The target is a bacterial DNA topoisomerase III from Bacillota, possibly a single domain of it: MFQTERVVIGKCPRCGESVYEGKKNYYCGNRACQFVMWKNDRFFEERGKAFTPKIAAALLKDGKAKVKGLRSMKTGKTYDGTVLLADTGGKYVNYRVEQRGKN

The starting binder is an antibody Fv: VH: EVQLVESGGGLVQPGGSLRLSCAASGFTSSIKRMHWVRQAPGKGLEWVASIFLNTGRSSYADSVKGRFTISADTSKNTAYLQMNSLRAEDTAVYYCARLGYDEGGTILGFAYWGQGTLVTVSS VL: DIQMTQSPSSLSASVGDRVTITCRASQSIRNELAWYQQKPGKAPKLLIYSASTLQSGVPSRFSGSRSGTDFTLTISSLQPEDFATYYCQQFDLIPLTFGQGTKVEIK

Folding the sequences together gives this model.
């Protein structure tokens, strides 16, 4: 019988331990840490974007991810943007789209 | 007894630098995150910066990005705020603050505050 | 960024009055809202977290509620020691943001 190893996608921004890909989420393996990124998080769902392991890994590594094909909540049209990990350290892990800067 | 103690405030000229410290004592569990919140004289509260102590992952208010750097020394339970290129609008009482916790884990509110340290930026 | 619009900016009330302070978030913050009391020369004191949960040691005359993005702090019977400035603060999204404050003056 082969042992199934959990897939590591990055390091937890809160505690530094490994973050694994689960069936419905990306979760910190440290049981004392509550860091979880849900694949069906409203942020991505409302913007018509699958929260893939590639996006999750970029957020864990850089605190941000360049994402193509986001749906504008205002106009419904698609655009490309930078998603930021806007984590407060609380119960929920949240995200925002980086506003395009001035000149 | 749980305490947060800020130090390092003072009078400094515009363009100058100052380093604030926030020493934590009396906590029974390891501190995971520290915050700086400031209050200009006669004004409201403004969040400035946060750091996760174990990773160094930090965040800043737009008003201080590129000028302030938050850091920590976990062996001393101390957070620091390096303030560079200071401006008159940075004049404020600077508080360090920490989230509370209970049996259900971290609560979402600053349950612990230091006494504050005054930073005055003036010619 | 999430803007927290707090009202009123100030109010005067008598001991025993019911006082209501409102805070509106510019977007959903779920229940991730805290209320603070601050007296002159002192650090803020946490009153309520998670919109409606009373912090340990805070008198039961304080309560919080949520309706959508509107949050309310209520003092059911104002006491002389309740003279202070009150702030709401969202804890849902970095950057963390506070309301501008409500000064409560006792007649």

Numbering is sequential along each chain. Binder residues carry VH or VL, and unprefixed residues belong to the target. All structures and outcomes here come from computation, not experiment.

The site centres on the A86–Y92 stretch, mostly loop, with P13–C15 on one side and the strand residues N94 and R96 on the other. CDR-H2 covers P13–C15, CDR-L3 lies along A86, T88, N94 and R96, and VH R33 hydrogen-bonds to the backbone of D87 and T88. Each step starts from the incumbent, the best design so far, and is compared with it.

## Step 1: VH L108Y, VL R30P

Swapping in VH L108Y and VL R30P is predicted to leave a far weaker binder. In the incumbent, VH L108 rests on G90, while VL R30 lies against Y92 and hydrogen-bonds to N94. Tyrosine adds bulk, and proline cannot supply arginine's hydrogen bond, but the variant has no reliable pose to show which matters.

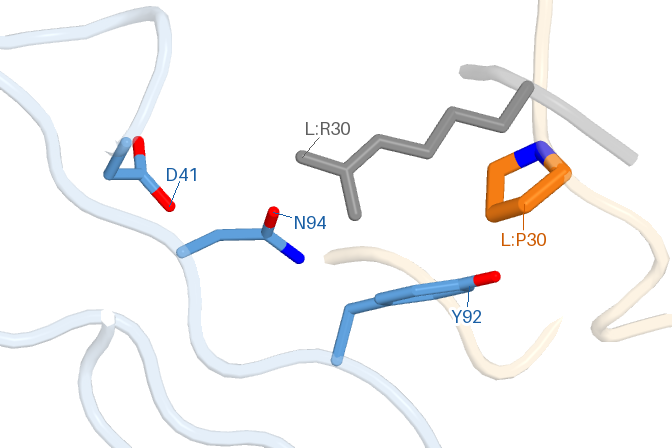
VL R30P near Y92 and N94, with the old side chain gray, the new one orange and target residues blue. These views use one predicted model apiece and draw its polar contacts as dashes; the discussion ignores those that don't recur across predictions.

## Step 2: VH R57F, VL I94F

With VH R57F and VL I94F introduced, predicted affinity falls sharply. VH R57 contacts P13 and donates a hydrogen bond to the L60 backbone, which a phenyl ring cannot do. VL I94 fits against A86 and T88, where a ring may be too large. The variant's placement is uncertain, and either substitution could be responsible.

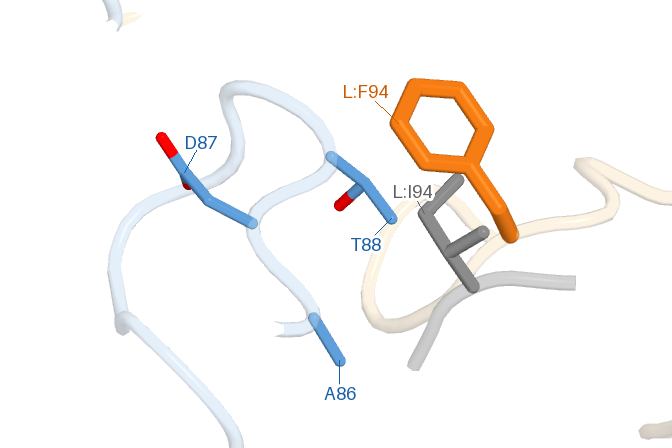
VL I94F beside A86, D87 and T88.

## Step 3: VH L108F, VL R30S

Per the model, binding after VH L108F and VL R30S moves steeply downward. Again no trustworthy pose emerges. As in step 1, a ring replaces the leucine over G90 and the arginine along Y92 is removed, so the two effects remain entangled.

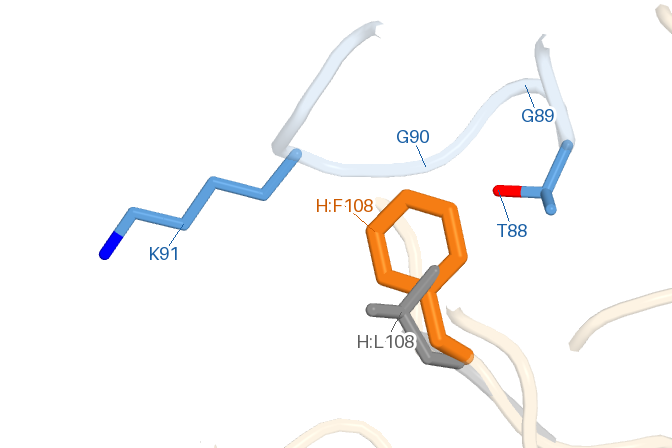
VH L108F near T88–K91, with the variant laid onto the earlier design's pose.

## Step 4: VH N54K, VH G105L, VL L93T

Swapping in VH N54K, VH G105L and VL L93T gives a stronger predicted binder, which becomes the incumbent. VH K54 keeps the contact with C15, and VH L105 only grazes Q34, as the glycine did. VL L93 lay against A86, N94 and R96; the smaller threonine just brushes A86, T88 and N94. Hydrogen bonds from VL R30 to N94 and VL I94 to A86 disappear. These contacts explain neither the gain nor which substitution supplies it.

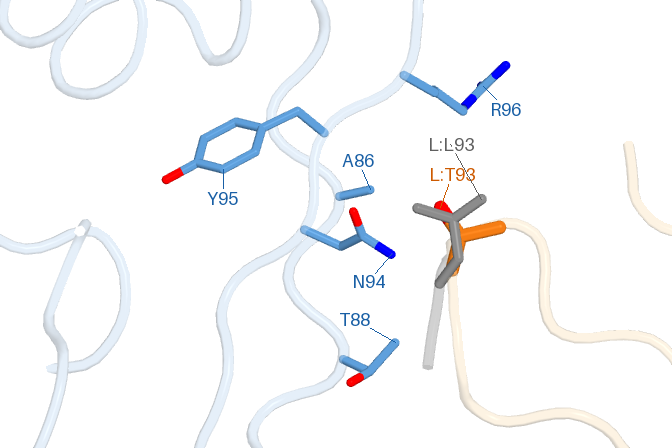
VL L93T among A86, T88, N94 and R96.

## Step 5: VL I94P

With VL I94P introduced, computed affinity holds about steady, and the incumbent stays. Proline keeps the A86 contact and the backbone hydrogen bond to R96, and adds contact with T88. VH Y101 engages T88–G90, but VH L108 leaves G90, and hydrogen bonds from VL F91 to T88 and VL D92 to N94 go. Gains and losses plausibly cancel.

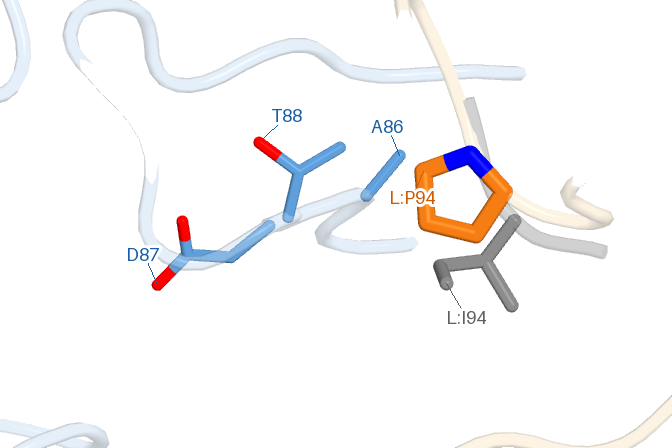
VL I94P beside A86, D87 and T88.

## Step 6: VH T55F, VL P95A

Modelled binding after VH T55F and VL P95A drops steeply. VH T55 nestles against P13 and C15 and hydrogen-bonds to the P13 backbone; phenylalanine is much larger and lacks the hydroxyl. VL P95 only skims R96 but may shape CDR-L3. Without a dependable pose, both remain suspects.

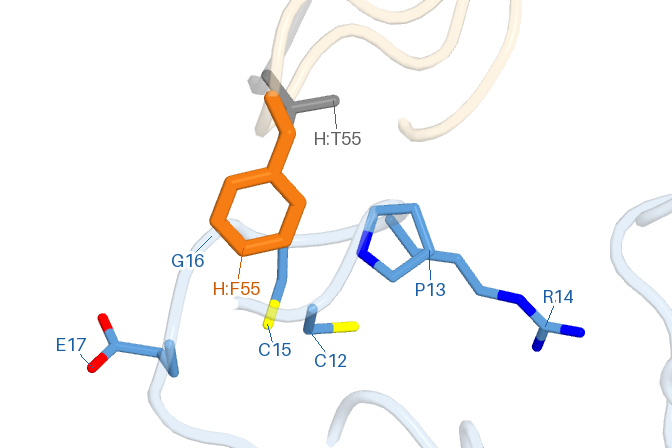
VH T55F along C12–E17, with the variant laid onto the earlier design's pose.

## Step 7: VL P95R

Swapping in VL P95R alone is expected to weaken binding greatly, and the model cannot settle on a pose. The proline's contact with R96 is slight, so its value probably lies in constraining the loop, which would also fit step 6. Arginine may additionally repel R96.

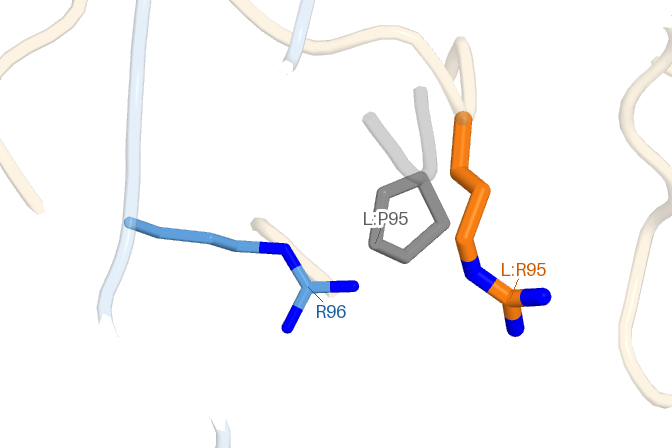
VL P95R near R96.

## Step 8: VH L108M

With VH L108M introduced, predicted affinity is essentially unchanged, so the leucine stays. Methionine covers G90 as leucine does, suggesting that either flexible, nonpolar side chain suits this patch of backbone. Elsewhere, VL E32 gains contact with Y92 and VL I94 loses its hydrogen bond to R96.

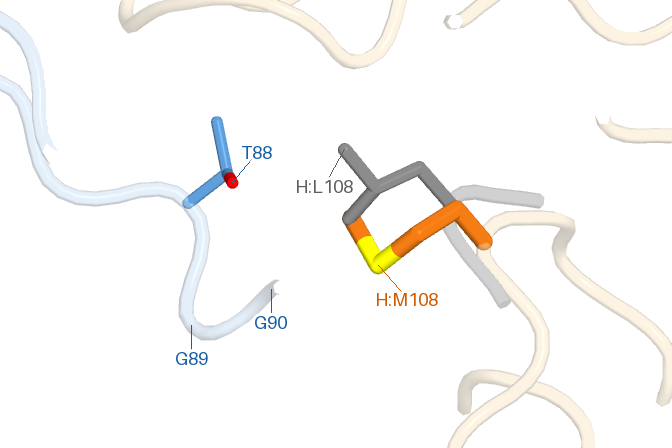
VH L108M beside T88, G89 and G90.

## Step 9: VL I94L

Per the model, binding after VL I94L moves upward, and this design takes over. Isoleucine contacts A86, whereas leucine spans A86, D87 and T88, keeping the backbone hydrogen bond to R96. Moving the branch one carbon outward seems to fit this surface better, although VH R33 no longer presses against T88.

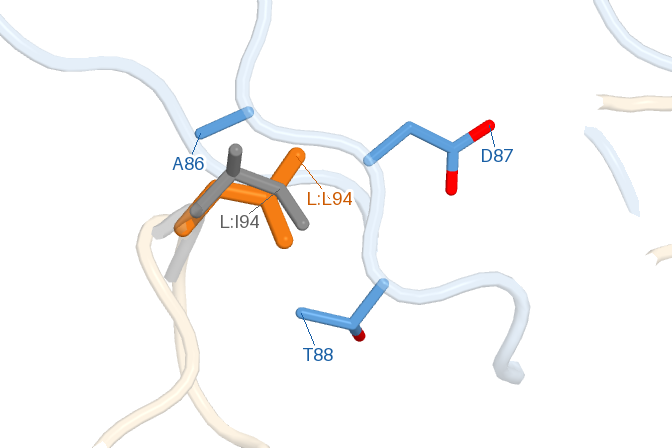
VL I94L against A86, D87 and T88.

## Step 10: VH R33Q, VH Y101F

Swapping in VH R33Q and VH Y101F strengthens predicted binding, and both are carried forward. Arginine hydrogen-bonds to the backbone of D87 and T88; glutamine keeps only the T88 bond, with no charge to bury. Neither ring at VH 101 touches the target consistently. VH F52 gains contact with G89, while VL F91 loses its hydrogen bond to T88. Neither substitution can be credited alone.

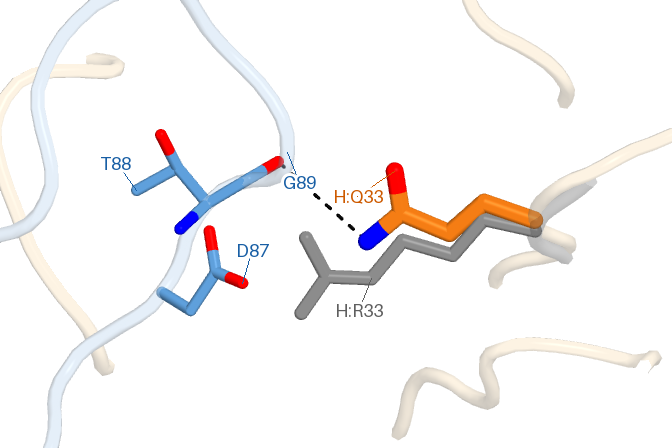
VH R33Q near D87, T88 and G89.

## Step 11: VL D92E

With VL D92E introduced, computed affinity rises, giving a new incumbent. Both residues hydrogen-bond to N94 through their backbone, so the longer side chain probably acts indirectly. VH D62 forms a salt bridge with R96 and VH F101 settles onto G89 and G90, while VH L108 leaves G90 and VH K32 loses a hydrogen bond to the A32 backbone.

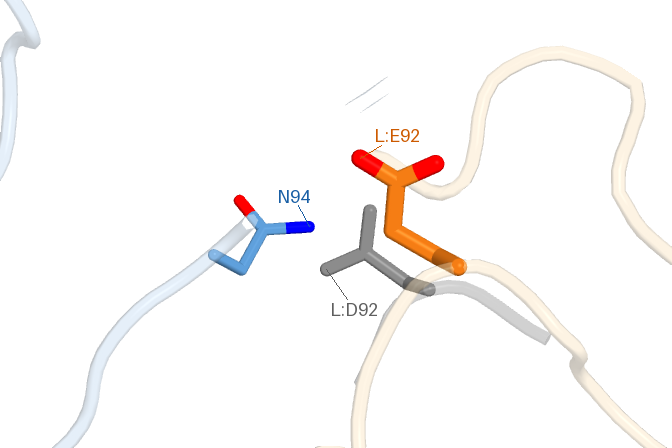
VL D92E beside N94.

## Step 12: VH Q33L

Modelled binding after VH Q33L moves downward, so glutamine stays. Leucine cannot make the hydrogen bond to the T88 backbone and only brushes T88 and G89, suggesting that this position needs a polar group. The VH D62 salt bridge and VH F101 contacts also vanish, though VH L108 returns to G90 and VL F91 to T88.

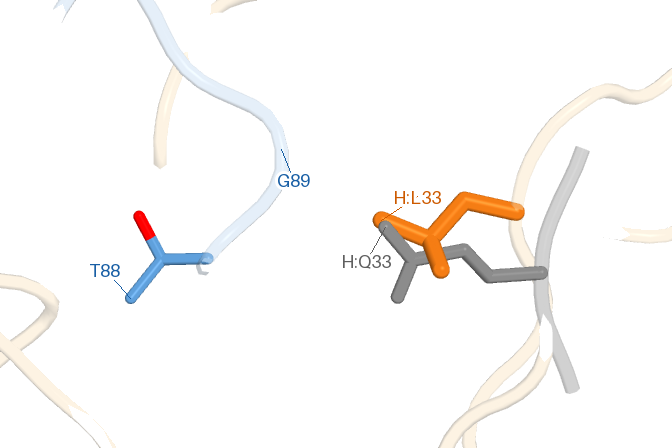
VH Q33L near T88 and G89.

## Step 13: VH F52Y

Swapping in VH F52Y yields a weaker predicted binder and is not kept. Phenylalanine lies against R14, D87 and G89. Tyrosine retains R14 but trades the other packing for hydrogen bonds to D87 and the G89 backbone. Those bonds may not repay the cost of stripping water from the hydroxyl.

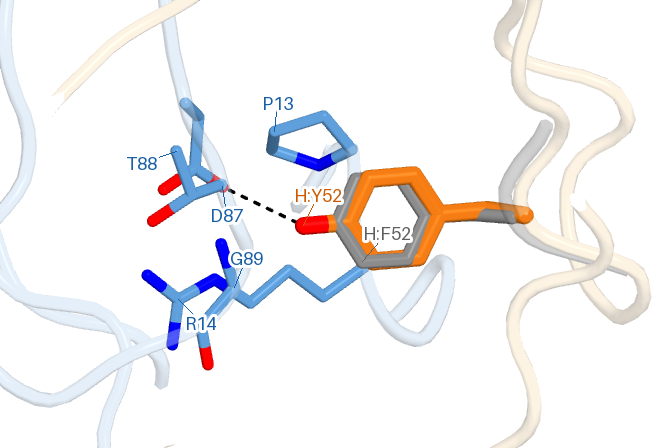
VH F52Y among R14, D87 and G89.

## Step 14: VH F52I, VH L105I, VL R30K

With VH F52I, VH L105I and VL R30K introduced, predicted affinity collapses, and no convincing pose remains. Isoleucine removes the flat ring between R14 and G89. VH L105 by now lies against Q34, G90 and K91, with a backbone hydrogen bond to K91 that β-branching might disturb. Lysine offers Y92 less surface than arginine. Any of the three could contribute.

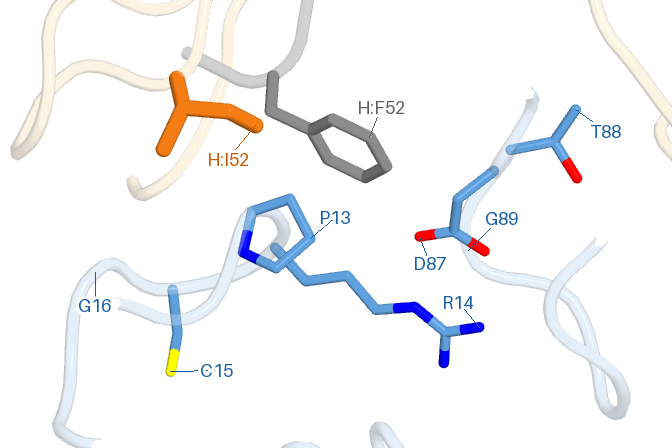
VH F52I between P13–G16 and D87–G89.

## Step 15: VH F101Y, VL L94F

Per the model, binding after VH F101Y and VL L94F moves far downward. Tyrosine at VH 101 loses the contacts with G89 and G90, and VL F94 keeps only T88 of leucine's three partners. The VH D62 salt bridge and VH E103 hydrogen bond to Q34 go, despite gains at VH L108, VL F91 and VL E92. Earlier incumbents tolerated VH Y101, and VL F94 also appears in step 2, so the ring at VL 94 is the likelier cause, though unproven.

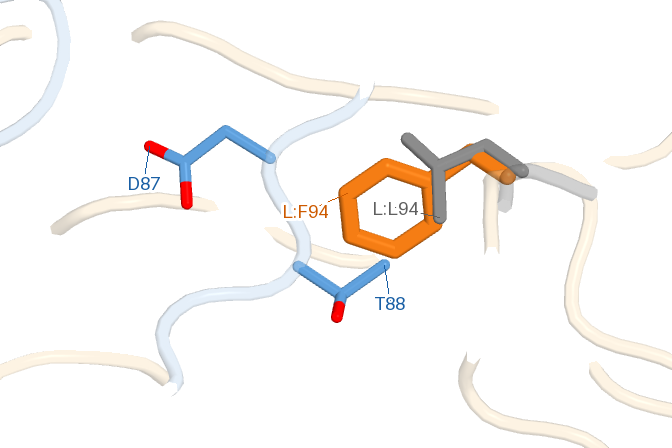
VL L94F near D87 and T88, with the old binder laid onto the new pose.

## The resulting design

The best design comes from step 11 and is predicted to bind far better than the start, with a confidently modelled interface. It carries VH R33Q, N54K, Y101F and G105L, and VL D92E, L93T and I94L: VH: EVQLVESGGGLVQPGGSLRLSCAASGFTSSIKQMHWVRQAPGKGLEWVASIFLKTGRSSYADSVKGRFTISADTSKNTAYLQMNSLRAEDTAVYYCARLGFDEGLTILGFAYWGQGTLVTVSS VL: DIQMTQSPSSLSASVGDRVTITCRASQSIRNELAWYQQKPGKAPKLLIYSASTLQSGVPSRFSGSRSGTDFTLTISSLQPEDFATYYCQQFETLPLTFGQGTKVEIK

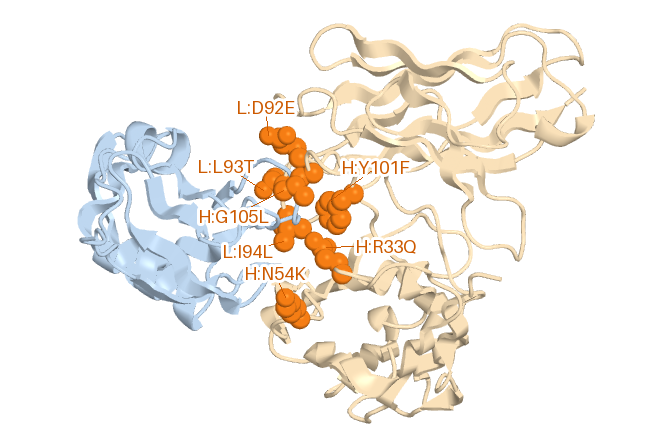
The final complex, with the target pale blue, the binder pale orange and side chains that differ from the start as orange spheres.

The predictions favor nonpolar cover for A86–K91: leucine at VL 94, phenylalanine at VH 52 and, less directly tested, VH F101 and VH L105. They also favor a polar side chain at VH 33 for the T88 backbone, proline at VL 95, and glutamate over aspartate at VL 92. In the final model, VH T55 and VH R57 hydrogen-bond to backbone at P13 and L59–L60, VL R30 lies against Y92, and VH D62 and VL D1 pair with R96.

The substitutions disfavored on their own are tyrosine at VH 52, leucine at VH 33 and arginine at VL 95. Rings at VL 94 or VH 108, and replacing VL R30, VH T55 or VH R57, also look risky, though they were only tested in combination.